# An antibody Fv against a DUF86 protein

Our target is a bacterial DUF86 domain-containing protein: MKDNKVFLRHILERIGRVELYIRDADWENFQSDIKTVDAVVRNIEVIGEAATDMSGEFREQTKQIKWRKIIDTRNRIIHGYASVDLEIIWDISQNDLPVLKKQIEEILKDLT

Our starting Fv, numbered sequentially along its heavy chain (HC) and light chain (LC), is: VH: QVQLVQSGSELKKPGASVKVSCKASGYTFTSYTIHWVRQAPGQGLEWMGWISTKTGKPTYADDFKGRFVFSLDTSVSTAYLQISSLKAEDTAVYYCARQDKKPPHLIYWGQGTLVTVSS VL: DIVMTQSPLSLPVTPGEPASISCKSSQSLDRDGITSGSLAWYLQKPGQSPQLLIYWLSYRASGVPDRFSGSGSGTDFTLKISRVEAEDVGVYYCKQNKLRQAFGQGTKLEIK

Predicted starting complex, target first:
């Protein structure tokens, strides 16, 4: 059984990378910054991959995180980057990853 | 110290134009998006849109596409709201606000500018 | 566009009592079941500019007392004040922070 803490810390690292990459961005310049867009998309993919690698038991114990939907988002990105709506990627980065980050931080504090 | 200082109140007649200024200080102006928010007398807050201080490109809420124009003068760290063809229903307090980065929400607000449109 | 609807619009409260304010969005803020952090709460005290109170659903802004809490998902969101104090009077607004942003119509909290 792989250590779920390793995957949780990996997710936190990838969220941190997204935060760094967009630190100085706004919506208007994000749309045209292809390198940053690709980096953000890649890190969202990696977050979804880490979610698939966690045990089903652990995901059931941490239902405050909707793991299936994180995995589904990654699957949509893998199947069609060119069809990925940049508004969705931006919204995930601005509004959703920070909530996920705090949820994971709280879970990690509870694991002794 | 982050501050947004808006121009003074305006009394206008219908059909006139008004230009409200929002002068920023205490930070790098081009690093943060500026929003405009309207509050008619006795009414709630209405989001009007924002302007990117990096590109100068505005985004307007649907109800504010047309007579409302956002602009910038980055040399004096100032955002502007221009309202043309003023109507009585444009009577409101107009706020500028800076979108912060962490969190990406409106933390620093101007004091508001009352625009009164009456005949 | 997403319309935010608050209830009640007027909320008289005796000091020391709890208060609860509801905010509903016209469509889910969640994307594919992912809990969206796009919901925030603002307070406008009499004669003042609005101030951020709660962001990313449930996180308190700097200086906001812990008697304020936010929760919700999907279309239904709630701000709670565990014990109302005189300084809490004002108009409370929910706001969704997607690209096309919107405030609720406001809830005026008054001391009875």
């Amino acid at each position: 059984m792989k250590d779920n803490k390793v995957f949780l810390r990996h997710i936190l690292e990838r969220i941190g990378r997204v935060e760094l990459y967009i630190r100085d961005a706004d919506w208007e310049n994000f749309q045209s910054d292809i390198k940053t867009v690709d980096a953000v998309v890649r890190n969202i993919e990696v977050i979804g991959e880490a979610a698939t690698d966690m045990s089903g038991e652990f995901r059931e114990q941490t239902k405050q995180i909707k793991w299936r939907k994180i995995i589904d988002t990654r699957n949509r990105i893998i199947h069609g980057y060119a069809s990925v709506d940049l508004e969705i990627i931006w919204d995930i980065s601005q509004n959703d990853l920070p909530v996920l980050k705090k949820q994971i931080e709280e879970i990690l504090k509870d694991l002794t | 110290q982050v501050q947004l200082v808006q121009s003074g109140s305006e009394l206008k007649k219908p059909g006139a134009s008004v230009k409200v200024s929002c002068k920023a200080s205490g930070y790098t102006f081009t690093s943060y998006t500026i929003h405009w928010v309207r509050q008619a007398p006795g009414q709630g807050l209405e989001w009007m849109g924002w302007i990117s201080t990096k590109t100068g490109k505005p985004t307007y809420a649907d109800d504010f596409k047309g007579r409302f124009v956002f602009s910038l003068d980055t040399s004096v760290s100032t955002a502007y709201l221009q309202i043309s063809s003023l109507k009585a229903e444009d009577t409101a307090v107009y706020y500028c606000a800076r979108q912060d980065k962490k969190p990406p929400h409106l933390i620093y607000w101007g004091q508001g500018t009352l625009v009164t449109v009456s005949s | 566009d997403i319309v935010m609807t608050q209830s009640p619009l007027s909320l008289p409260v005796t000091p020391g009592e709890p208060a609860s304010i509801s905010c509903k969005s016209s469509q889910s803020l969640d994307r594919d079941g992912i809990t969206s952090g796009s919901l925030a709460w603002y307070l406008q005290k009499p004669g003042q500019s609005p101030q951020l109170l709660i962001y990313w659903l449930s996180y308190r802004a700097s200086g906001v007392p812990d008697r304020f809490s936010g929760s919700g998902s999907g279309t239904d969101f709630t701000l709670k004040i565990s014990r109302v104090e005189a300084e809490d009077v004002g108009v409370y607004y929910c706001k969704q922070n997607k690209l096309r942003q919107a405030f609720g119509q406001g809830t005026k909290l008054e001391i009875k």

Every structure and binding outcome here is computed rather than measured.

## The light-chain loops

We begin with K to R at HC position 102 and D to R at LC position 32. HC K102 sits near the like-charged HC K101, while LC D32, in CDR-L1, forms a salt bridge with target R76. The pair is predicted to be strongly unfavorable, so the starting design remains the current lead. No reliable pose emerges. Arginine facing arginine could repel, but we cannot separate the mutations.

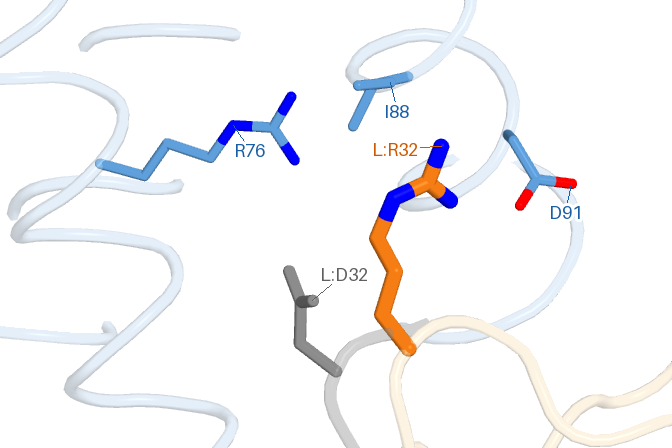
D to R at LC 32, with the old side chain gray, the new one orange, and target R76, I88 and D91 blue. Here and below, any dashes link polar atoms that lie close in one sampled model; only those that persist from model to model count as bonds in the text.

Trial 2 changes only that partner of target R76: D to S at LC position 32. Predicted binding is much weakened relative to the current lead. The complex is uncertain, but since even a small neutral residue fares badly, the negative charge probably matters.

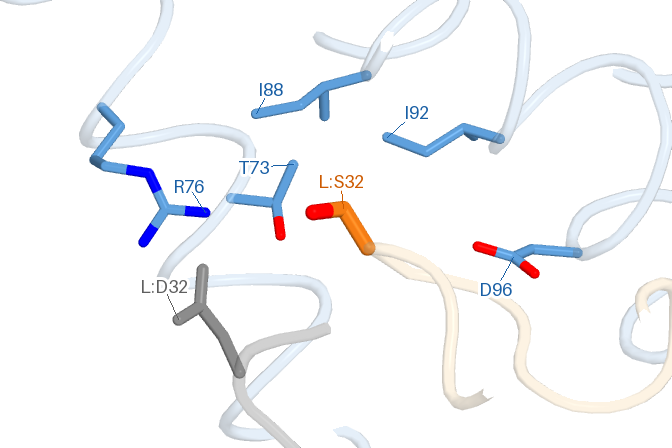
D to S at LC 32, overlaid on the earlier pose near target T73, R76 and I88.

Trial 3 is W to D at LC position 56, in CDR-L2. The tryptophan rests on target P98 and V99 and hydrogen-bonds to the backbone of target Q94. My guess, from the prediction, is that this greatly weakens binding. The Fv cannot be placed with confidence, and a small charged group seems a poor cover for that nonpolar patch.

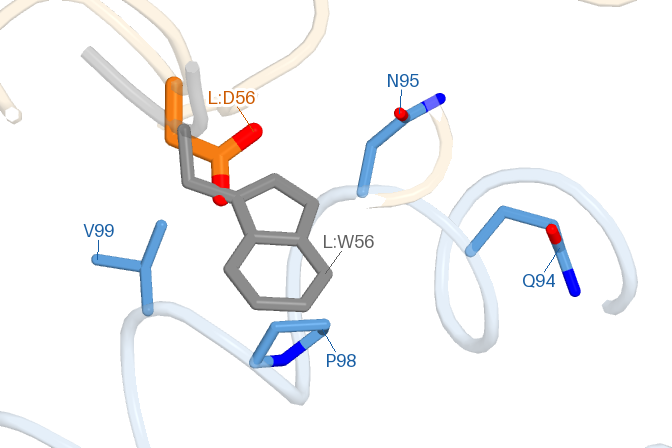
W to D at LC 56, beside target Q94, P98 and V99.

Trial 4 makes L to Y at LC position 99, where CDR-L3 leans on target W27 and E87. This is computed to be highly unfavorable. With no dependable pose, I can only suspect that the ring is too bulky.

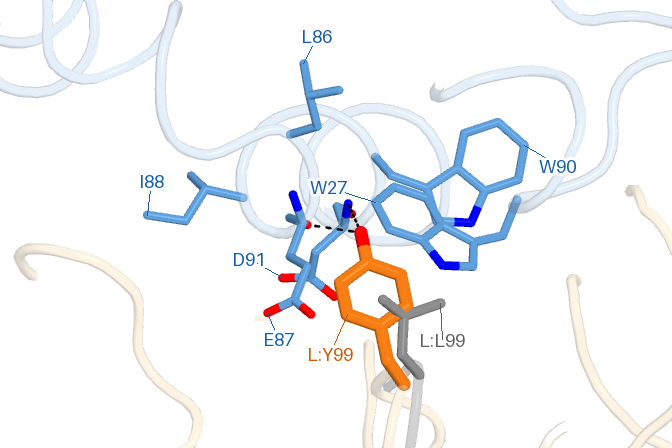
L to Y at LC 99, near target W27, E87 and W90.

Trial 5 combines D to Y at LC position 30, which only grazes target K66, with W to Y at LC position 56, over target P98 and V99. Predicted binding improves, and this becomes the current lead. The LC Y30 backbone hydrogen-bonds to target K69. LC Y56 gives up the bond to target Q94 but covers target P98, V99 and K102. Elsewhere, LC T35 meets target V99, and LC K98 stops packing against target D91. Either mutation could be responsible.

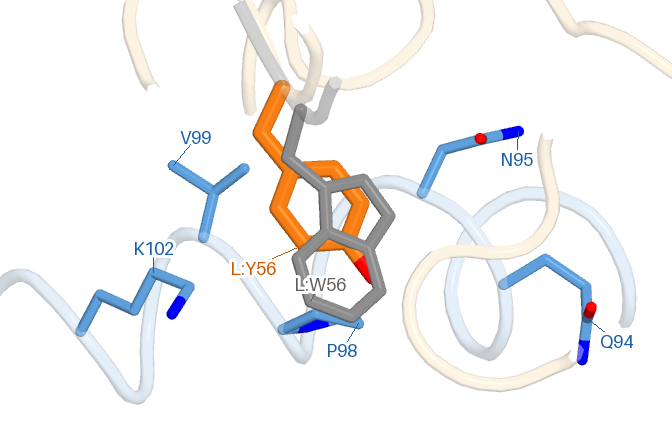
W to Y at LC 56, with target P98, V99 and K102.

Trial 6 makes Y to W at LC position 56, replacing the ring on that patch while keeping LC Y30. Going by the calculation, I expect far weaker binding. No trustworthy pose results, but the comparison isolates position 56: in this background tyrosine is preferred, perhaps because its smaller ring fits more easily.

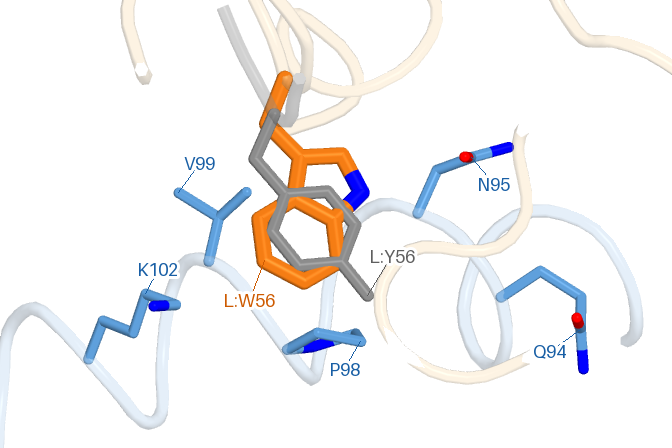
Y to W at LC 56, with target P98, V99 and K102.

## Around target D24 to E28

Trial 7 is K to E at HC position 54, in CDR-H2. The lysine hydrogen-bonds to the backbone of target D24 and lies against target A25 and D26. The prediction is strongly unfavorable. There is no clear structure to inspect, though repulsion from this acidic loop is a reasonable inference.

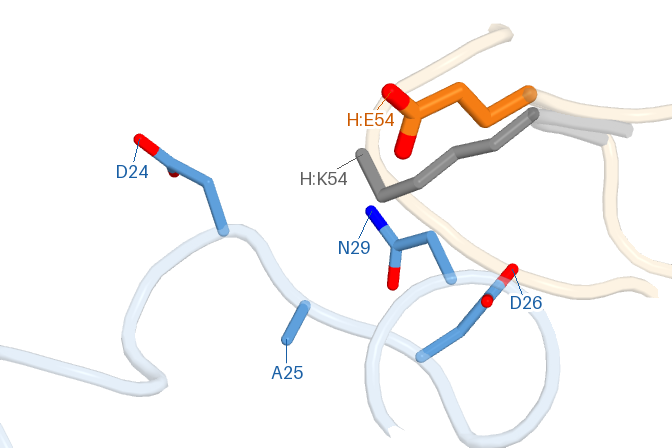
K to E at HC 54, overlaid on the earlier pose beside target D24, A25 and D26.

Trial 8 pairs S to N at HC position 52 with R to W at LC position 31. The serine hydrogen-bonds to target D26 and touches target E28; the arginine has no consistent partner in the current lead. The computed call is much weaker binding. Without a credible pose, the contacts cannot tell us which mutation is to blame.

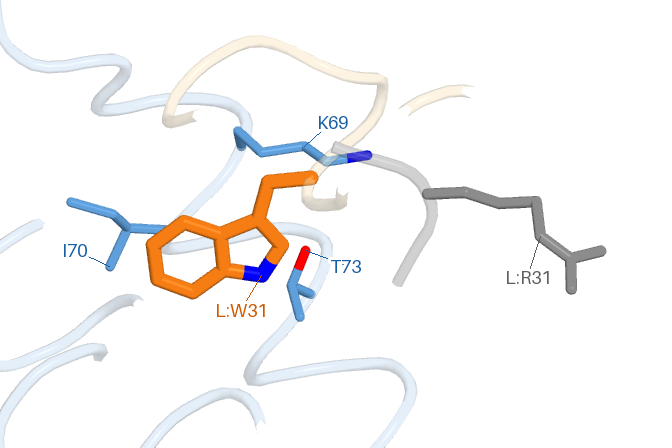
R to W at LC 31, overlaid on the earlier pose near target K69, I70 and T73.

Trial 9 repeats L to Y at LC position 99 in the newer background, where leucine still touches target W27 and E87. My reading of the prediction is that it weakens binding, though less severely than before. Tyrosine keeps both contacts and adds a hydrogen bond to target W27, while HC K101 and K102 draw close again. The local contacts do not explain the loss, so an extra hydrogen bond is no guarantee.

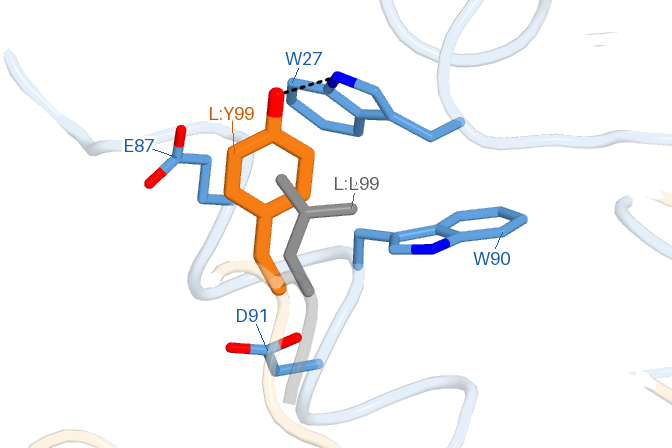
L to Y at LC 99, among target W27, E87, W90 and D91.

## Nonpolar patches and their charged neighbors

Trial 10 is Y to V at LC position 56, the ring covering target P98, V99 and K102. It is modelled as very unfavorable, with no convincing pose. Being nonpolar seems insufficient; valine probably lacks the reach and flat face of a ring.

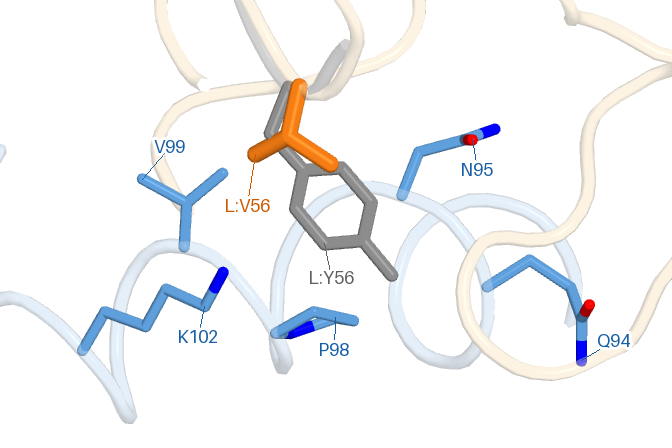
Y to V at LC 56, facing target P98, V99 and K102.

Trial 11 makes D to L at LC position 32, where aspartate now rests against target I88. Predicted binding is weakened relative to the current lead. Leucine contacts target I70, T73, I92 and D96, LC R31 picks up target I88, and LC T35 loses target V99. The new packing apparently cannot replace an acid near target R76.

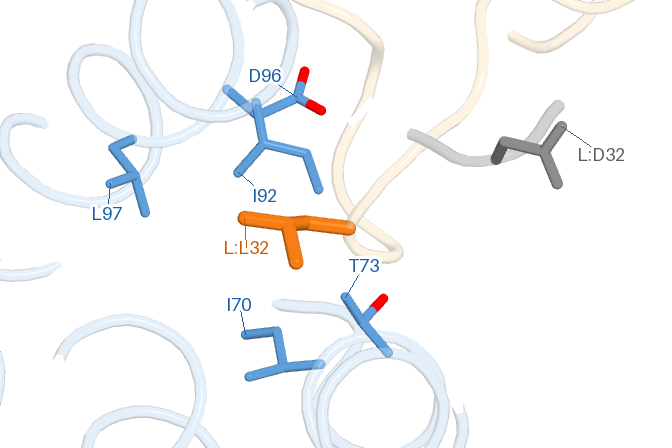
D to L at LC 32, with the old binder overlaid on the new pose near target I70, T73, I92 and D96.

Trial 12 is K to D at HC position 57, which lies against target E28. My guess, following the computation, is that binding weakens sharply. The pose is unresolved, but placing acid beside acid plausibly turns attraction into repulsion.

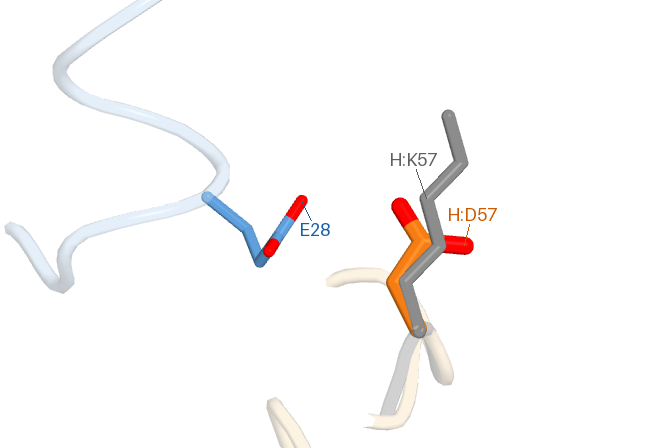
K to D at HC 57, overlaid on the earlier pose beside target E28.

Trial 13 makes Y to F at LC position 59, whose ring touches target K102. The prediction is favorable, and we carry it forward. Phenylalanine keeps that contact. LC Y56 leaves target K102, touches target N95 and hydrogen-bonds to the backbone of target Q94. LC K98 packs against target D91 again, while HC K101 loses its bond to the backbone of target R23. The hydroxyl looks dispensable, and removing it may let CDR-L2 settle better.

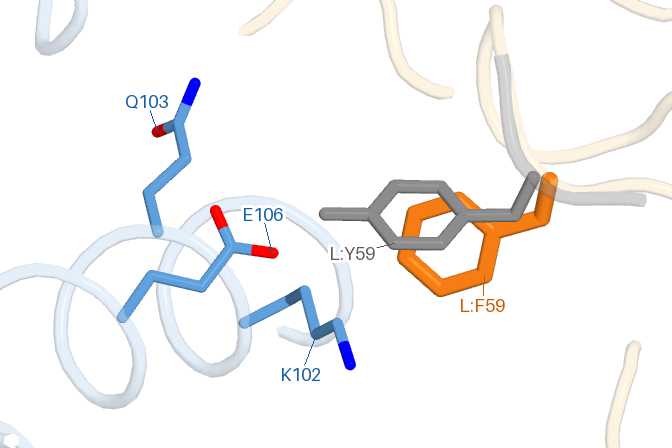
Y to F at LC 59, near target K102, Q103 and E106.

Trial 14 combines F to V at LC position 59 with K to G at LC position 98, which touch target K102 and D91 respectively. Computed binding falls far below the current lead, with no reliable pose. Both mutations shrink contacting side chains, and glycine may also loosen CDR-L3, but their effects are entangled.

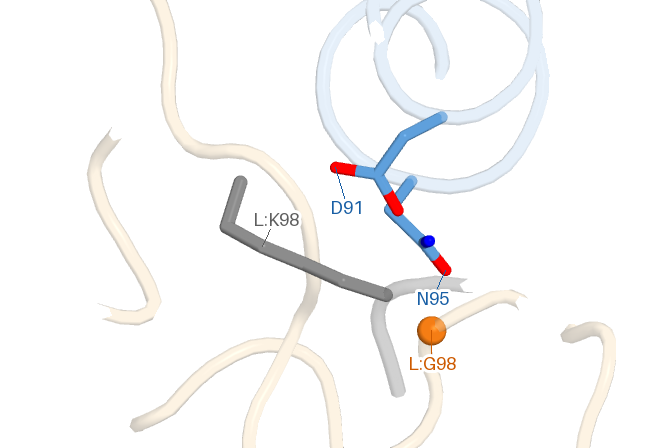
K to G at LC 98, beside target D91 and N95.

Trial 15 is Y to D at LC position 30, where tyrosine now lies against target K66 and K69. From the prediction, I expect stronger binding, and this becomes the current lead. Aspartate forms a salt bridge with target K66, and both touches target K69 and bonds to it through its own backbone. The LC D32 backbone bonds to target R76 and LC L99 reaches target W90, although LC K98 loses its packing against target D91. An acid probably suits these lysines better, suggesting that the gain in trial 5 came from LC Y56.

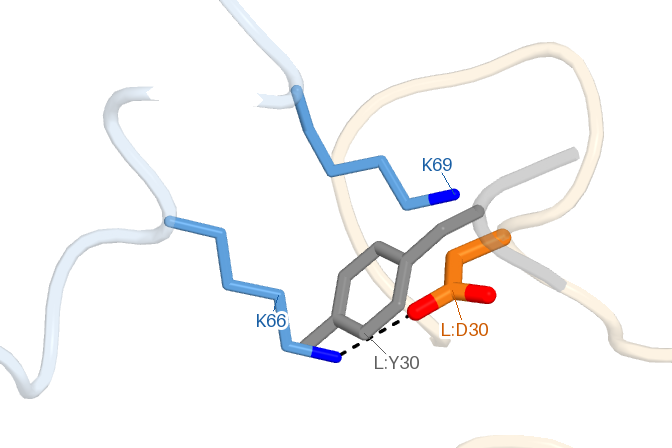
Y to D at LC 30, with target K66 and K69.

## The whole interface

The best design keeps W to Y at LC position 56 and Y to F at LC position 59. It has a confidently modelled interface and is predicted to bind far better than the start.

Its sequence is: VH: QVQLVQSGSELKKPGASVKVSCKASGYTFTSYTIHWVRQAPGQGLEWMGWISTKTGKPTYADDFKGRFVFSLDTSVSTAYLQISSLKAEDTAVYYCARQDKKPPHLIYWGQGTLVTVSS VL: DIVMTQSPLSLPVTPGEPASISCKSSQSLDRDGITSGSLAWYLQKPGQSPQLLIYYLSFRASGVPDRFSGSGSGTDFTLKISRVEAEDVGVYYCKQNKLRQAFGQGTKLEIK

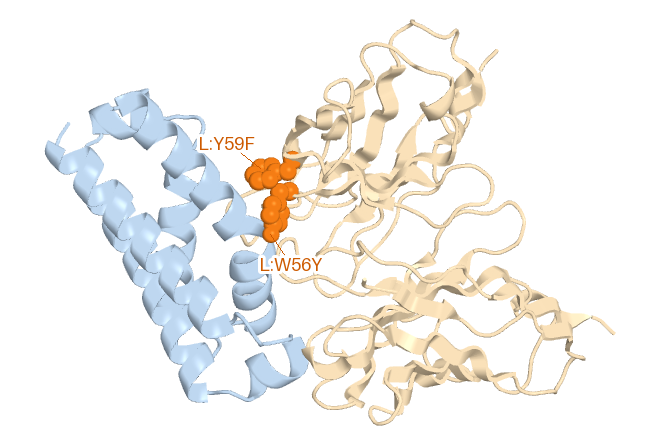
The final complex, with the target pale blue, the binder pale orange, and side chains that differ from the start as orange spheres.

So what do the predictions favor? In CDR-L2, they favor tyrosine at LC 56 over target P98 and V99, and phenylalanine at LC 59 against target K102. They also favor complementary charge: aspartates at LC 30 and 32 near target K66, K69 and R76, and lysines at HC 54 and 57 along the target's acidic D24 to E28 stretch. Leucine suits LC 99, which shares target W27 with the untested HC W50. HC S52 and LC K98, the latter salt-bridged to target D91, seem worth keeping, though neither is tested alone.

The predictions argue against reversing those charges, removing the acid at LC 32, dropping the ring at LC 56, or enlarging LC 99 to tyrosine.